Designing a nanobody against a cold shock-like protein

The target is the cold shock-like protein of Aquifex aeolicus, from a family of small proteins that bind single-stranded nucleic acids.

Target sequence: MSFRGTVKWFSKDKGYGFITREDTNADVFVHFTDIQMEGFKTLQKGQKVEFDVVEDTKGPRAKNVRVLGE

Starting nanobody (VHH) sequence: QVQLQESGGGLVQPGGSLRLSCAASGFTLSDYTMSWVRQAPGEGREWVSDILNRDGLTFYADSVKGRFTIARDNVKNTLYLLMDSLKSDDTAVYYCARRRFGSPPPDLDGYDHWGQGTQVTVSS

Computed backbone of the complex, before any changes:
């Protein structure tokens, strides 16, 4: 099941950040390895994204993250 | 009740080493992103290092990279900062702090619990 959200922040230097889910306003962890894009994988604050959510003992994590068109 | 207690500070000569400890109680340390933050005399607080609650990821401020190592011991529920090649600029009170989920590392308002600090003094 895919979800939509907005990038809260992402550090290209550290390779991780958080996405705020549109439906719940909860924050979801995203690592650069989970971003589906060509070249250097990064996100910017305010980008709209679509993603899957995996729950683990450390909290929700985004998978298959795609940046949506404007 | 969440508590953080730092120890291991002291006086050391330049080039020396110290190991700081932060004993945690009231929560499982490995469930949270934890940070070391320092405050030099007359300065604001400066982020030093993170250890994330997942993937074993660690991060360091440029000023300490290659010299400091953050680690945690889940059996003792204790966070460590191993400091090597100490310089006079490292003189500060060092705090252990727990990050609120989702907060970026440079944002000092993103910590919900702080220890009382331990003094590190590097003097010739």
């Amino acid at each position: 099941m895919s979800f939509r959200g907005t990038v809260k922040w992402f550090s290209k230097d550290k390779g991780y950040g958080f996405i705020t889910r549109e439906d719940t306003n909860a924050d979801v962890f995203v690592h650069f390895t989970d971003i589906q894009m060509e070249g250097f994988k990064t996100l910017q604050k305010g980008q709209k994204v679509e993603f899957d959510v995996v729950e683990d003992t450390k909290g929700p994590r985004a998978k298959n993250v795609r940046v949506l068109g404007e | 009740q969440v508590q953080l207690q730092e120890s291991g500070g002291g006086l050391v000569q330049p080039g020396g080493s110290l190991r700081l400890s932060c004993a945690a109680s009231g929560f499982t340390l490995s469930d949270y992103t934890m940070s070391w933050v320092r405050q030099a005399p007359g300065e604001g607080r400066e982020w030093v290092s993170d250890i994330l609650n997942r993937d074993g990821l660690t991060f360091y401020a440029d000023s300490v990279k290659g010299r400091f190592t953050i680690a945690r011991d889940n059996v003792k529920n204790t966070l460590y900062l191993l400091m090597d090649s100490l310089k006079s600029d490292d003189t500060a009170v060092y705090y252990c702090a727990r990050r609120r989920f989702g907060s970026p590392p440079p944002d000092l308002d993103g910590y919900d619990h702080w220890g009382q600090g331990t003094q590190v003094t590097v003097s010739s």

The site on the target comprises strand residues K8, W9, Y16, F18, D27, V28, F29, H31, P60 and R61, and loop residues K14, D56, K58 and G59. Numbering runs sequentially along each chain and follows no antibody scheme. All structures and changes in binding are computed, with none measured by experiment. Each candidate is made from, and compared with, the best design so far, called the parent sequence.

1. Q: The starting binder cannot be placed reliably on the target, so the contacts of its CDR3 residue F101 are unknown. What happens when F101→D trades an aromatic ring for a small acid? A: The change is predicted to be deleterious, though with some doubt. The placement stays uncertain, so contacts offer no explanation.

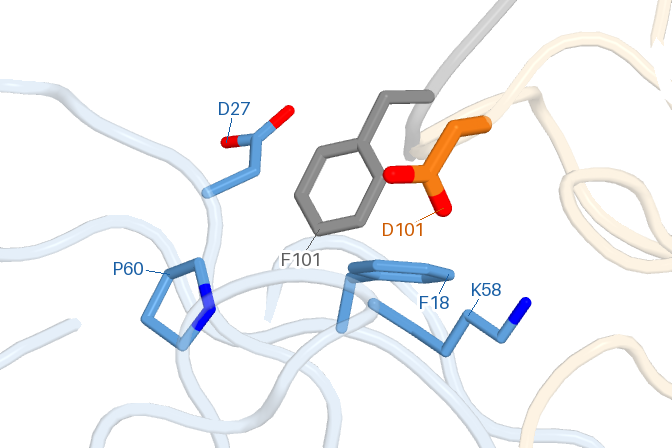
Binder change F101→D with target F18, D27, K58 and P60, showing the old side chain in gray, the new one in orange and the target residues in blue. The close-ups each come from a single predicted structure, whose polar contacts are dashed; the discussion ignores those that don't recur across predictions.

2. Q: Binder G102, in CDR3, has no side chain and no known partners. Does the large ring introduced by G102→Y help? A: No, the modelled interaction gets weaker, and no dependable binding position emerges. Glycine permits backbone shapes that other residues resist, and the loop may need that freedom.

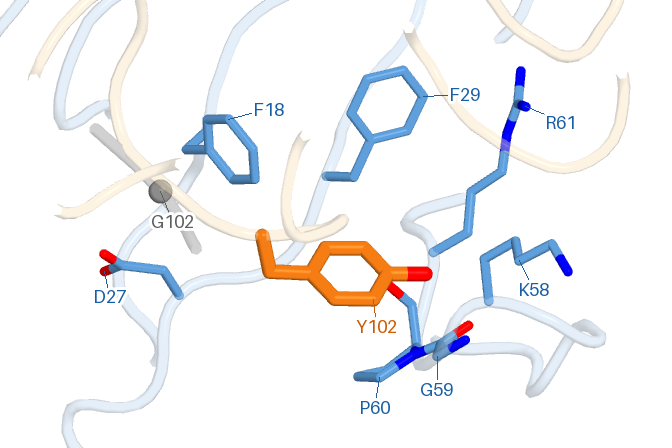
Binder change G102→Y with target F18, D27, F29 and K58 to R61.

3. Q: How does G102→F, which offers the same ring without its hydroxyl, fare at this binder position? A: It is predicted to be damaging too, again without trustworthy contacts. Taken together, the two candidates suggest that bulk or lost flexibility matters more than the hydroxyl.

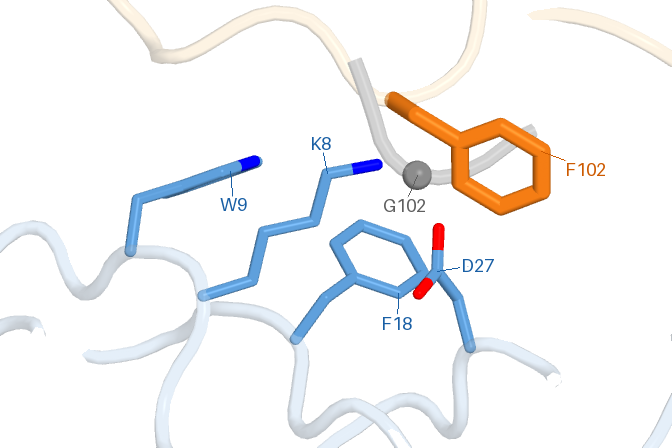
Binder change G102→F with target K8, W9, F18 and D27.

4. Q: In the binder's CDR2, where contacts are also unknown, L52→N adds polarity while R54→F replaces a positive charge with a ring. What does the pair do? A: The modelled interaction gets slightly weaker. The placement remains unsettled, and the two effects cannot be separated.

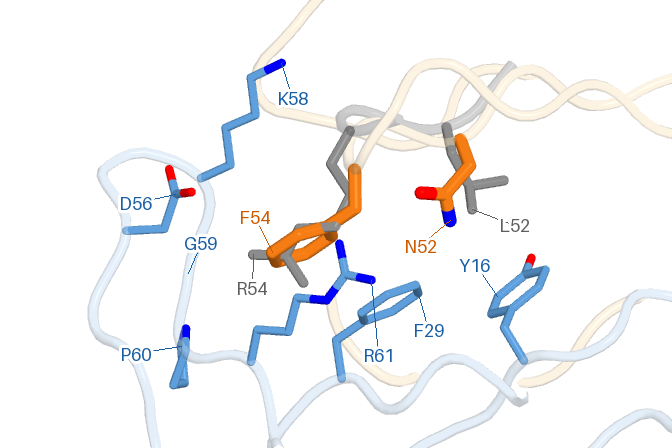
Binder changes L52→N and R54→F with target Y16, F29, D56 and K58 to R61.

5. Q: What if R54→F comes with L52→D, putting an acid in place of the binder's leucine? A: This pairing is predicted to be deleterious. No reliable contacts explain it, although both pairings remove a hydrophobic side chain from position 52, which may be a shared cost.

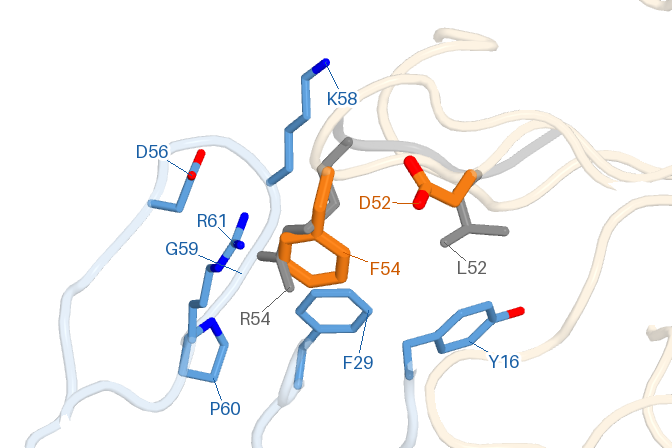
Binder changes L52→D and R54→F with target Y16, F29, D56 and K58 to R61.

6. Q: L52→F keeps that binder position hydrophobic but enlarges it. Is a ring preferable to leucine? A: The change is predicted to be damaging. The complex is still poorly defined, so a preference for leucine's size and shape is only a guess.

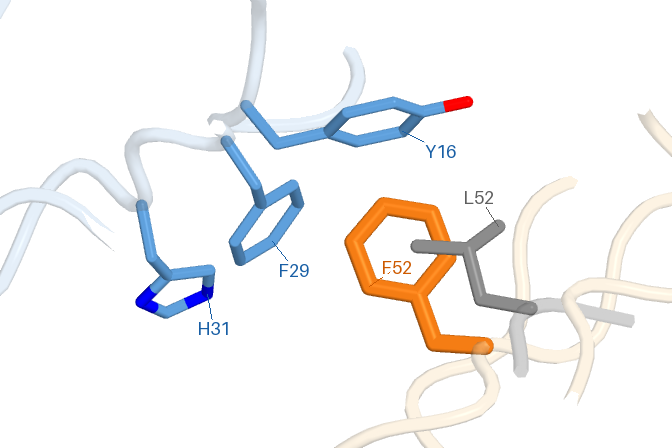
Binder change L52→F with target Y16, F29 and H31.

7. Q: Binder P104 constrains the CDR3 backbone and has no established partner. What follows from P104→I, a branched hydrophobic replacement? A: The modelled interaction gets weaker, and the structure is too uncertain to say why.

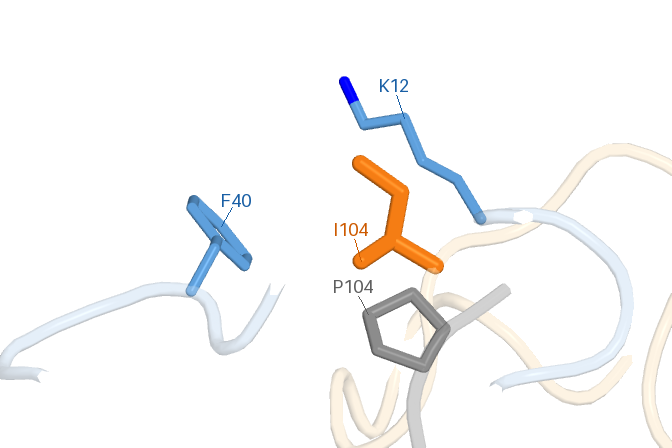
Binder change P104→I with target K12 and F40, the old binder overlaid on the new pose.

8. Q: Would P104→W, which replaces the same proline with a broad aromatic surface, suit the binder? A: Tryptophan is predicted to be deleterious as well, with no clear docking position. Adding hydrophobic bulk here appears unhelpful.

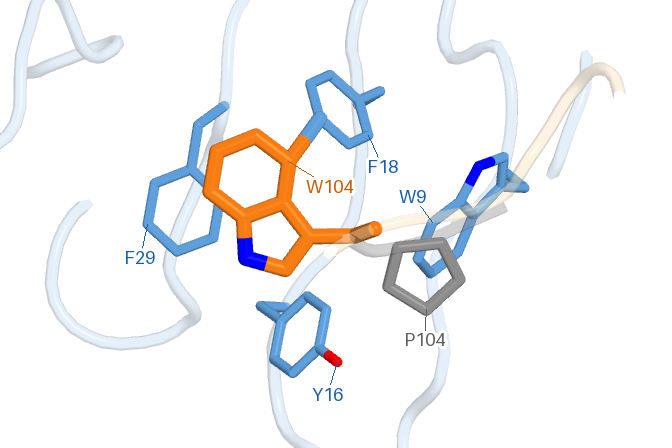
Binder change P104→W with target W9, Y16, F18 and F29, the old binder overlaid on the new pose.

9. Q: G102→Y and P104→Y together replace the glycine and proline in the binder's CDR3. How do two tyrosines fare? A: They are predicted to be damaging. Contacts remain undefined, but the result agrees with the single aromatic changes at each position.

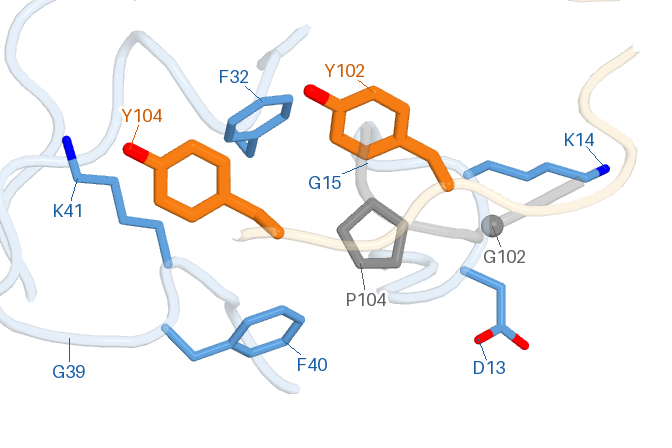
Binder changes G102→Y and P104→Y with target D13 to G15, F32 and G39 to K41, the old binder overlaid on the new pose.

10. Q: Binder D55, in CDR2, has no known contacts. What comes of D55→E, which keeps the charge and adds one methylene group? A: It is predicted to be beneficial, and E55 enters the parent sequence. The glutamate makes no consistent contact with the target, so direct contacts do not explain the gain. An effect on the shape of CDR2 is possible.

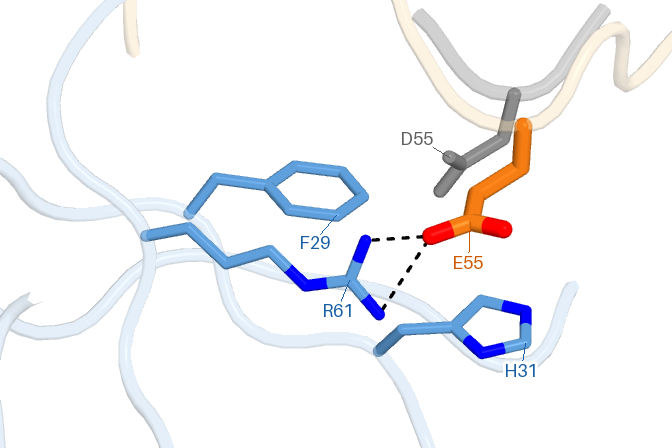
Binder change D55→E with target F29, H31 and R61.

11. Q: In the new parent sequence, binder R54 lies against target F29, K58 and R61, forms a salt bridge with D56 and hydrogen bonds to the G59 backbone. Its positive charge is also close to that of R61. What does R54→I do? A: The modelled interaction gets weaker, so arginine stays. Of those partners, I54 keeps only F29. Elsewhere, binder R99 gains a hydrogen bond to target Y16 and binder F101 meets target G59, while binder P105 leaves target K14. The lost contacts at position 54 probably outweigh any relief from charge repulsion.

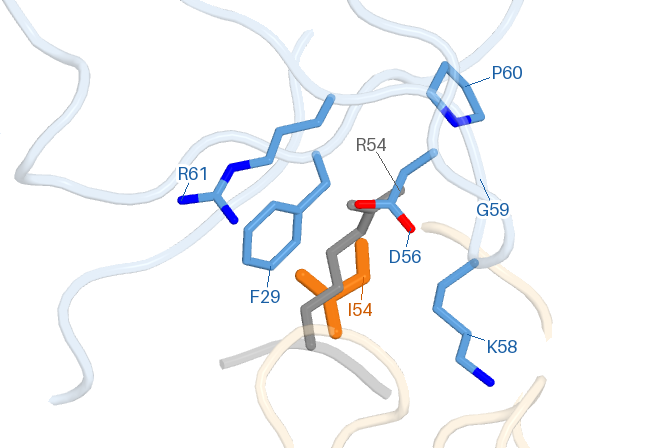
Binder change R54→I with target F29, D56 and K58 to R61.

12. Q: Binder P104 now rests against target W9. How does P104→E, a flexible acid, fare beside that ring? A: The change is predicted to be advantageous and is carried forward. E104 still touches W9 and gains no salt bridge, while binder P105 loses its contact with target K14. These contacts leave the improvement unexplained, though a freer backbone or a negative charge near a lysine-rich site might contribute.

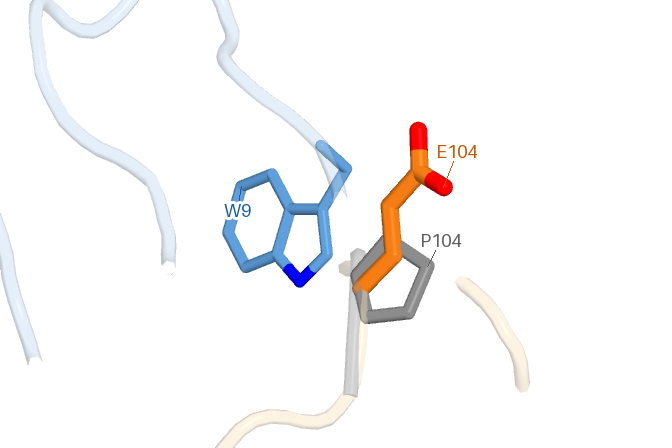
Binder change P104→E with target W9.

13. Q: Binder F101 sits against target F18, D27, G59 and P60. What happens when F101→W enlarges its ring system? A: The modelled interaction gets stronger, and W101 joins the parent sequence. It retains all four partners, reaches target F29 and hydrogen bonds to the D27 backbone. Tryptophan probably suits this spot because it covers more of the aromatic surface and supplies a ring NH that phenylalanine lacks.

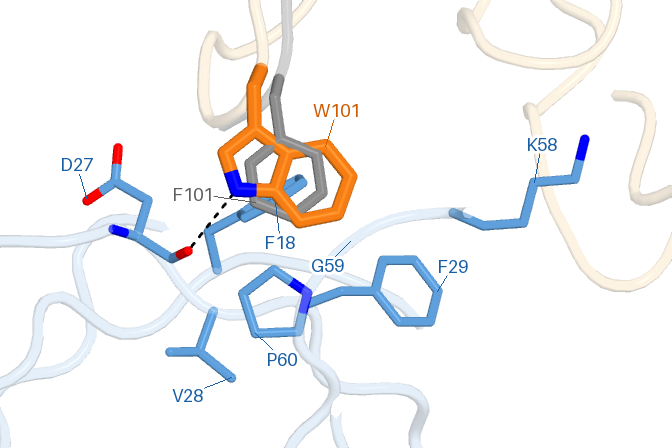
Binder change F101→W with target F18, D27 to F29 and K58 to P60.

14. Q: Binder N53 hydrogen bonds to the backbone of target K58. Its neighbor R54 touches target F29, K58 and the like-charged R61, pairs with D56 and bonds to the K58 and G59 backbones. What do N53→Q and R54→F do together? A: The pair is predicted to be beneficial, and both are kept. Q53 lies against K58 and hydrogen bonds to it through its own backbone. F54 preserves the packing with F29, K58 and R61 but gives up arginine's polar bonds. Binder D31 loses a salt bridge to target K58, which now lies near the positive binder R72. A flat, neutral ring may avoid repelling R61 while retaining packing that isoleucine loses, but neither change can be credited alone.

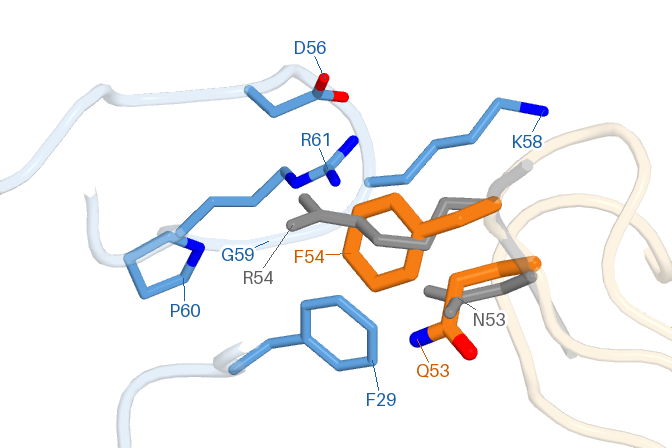
Binder changes N53→Q and R54→F with target F29, D56 and K58 to R61.

15. Q: Binder L52 nestles against target Y16 and F29. What is the effect of L52→D alone in this parent sequence? A: It is predicted to be deleterious, and leucine stays. D52 hydrogen bonds to Y16 but no longer packs against either ring. Binder F54 gains target Y16 and F18, and binder D31 regains its salt bridge with target K58. However, binder Q53 and F54 lose their packing with K58, as does binder W47 with target K14. A hydrogen bond probably cannot repay the cost of replacing a well-fitted hydrophobic group with a charge.

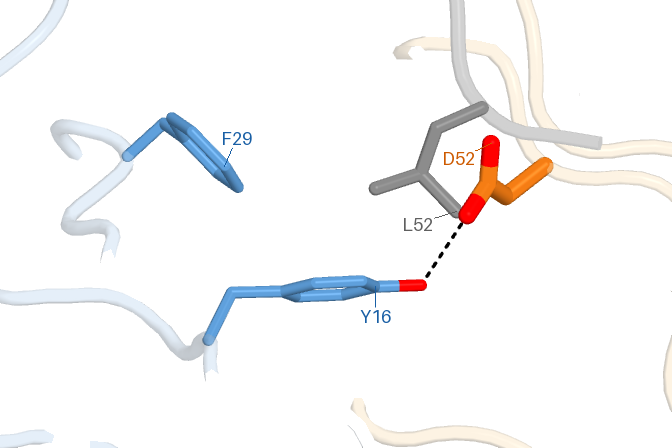
Binder change L52→D with target Y16 and F29.

The best design overall is candidate 14, carrying N53→Q, R54→F, D55→E, F101→W and P104→E. Its modelled interaction is far stronger than that of the starting design, and its interface is predicted with confidence.

Final sequence: QVQLQESGGGLVQPGGSLRLSCAASGFTLSDYTMSWVRQAPGEGREWVSDILQFEGLTFYADSVKGRFTIARDNVKNTLYLLMDSLKSDDTAVYYCARRRWGSEPPDLDGYDHWGQGTQVTVSS

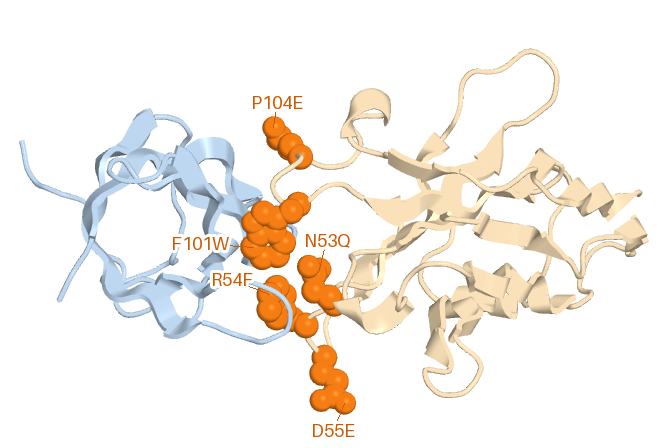
The whole final complex, with the target in pale blue, the binder in pale orange and the side chains that differ from the start as orange spheres.

The predictions favor a binder that covers this target's exposed aromatic residues with well-fitted hydrophobic side chains. In CDR3, that means tryptophan at 101, spanning target F18 and F29 and bonding to the D27 backbone. In CDR2, it means leucine at 52 against target Y16 and F29, plus the Q53 and F54 pair along target F29, K58 and R61. Glutamate is favored at binder positions 55 and 104, for less clear reasons.

Unchanged residues complete the predicted interface. The backbone of binder G102 hydrogen bonds to target K8 and W9, and binder D50 forms a salt bridge with target K14. Binder W47, L57, F59 and P105 add packing, although these and D50 are untested. The predictions argue against polar residues or a larger ring at 52, isoleucine at 54, aromatic rings at 102, hydrophobic bulk at 104 and, less surely, aspartate at 101. Most of those warnings come from candidates with uncertain placement, so they may depend on the surrounding sequence.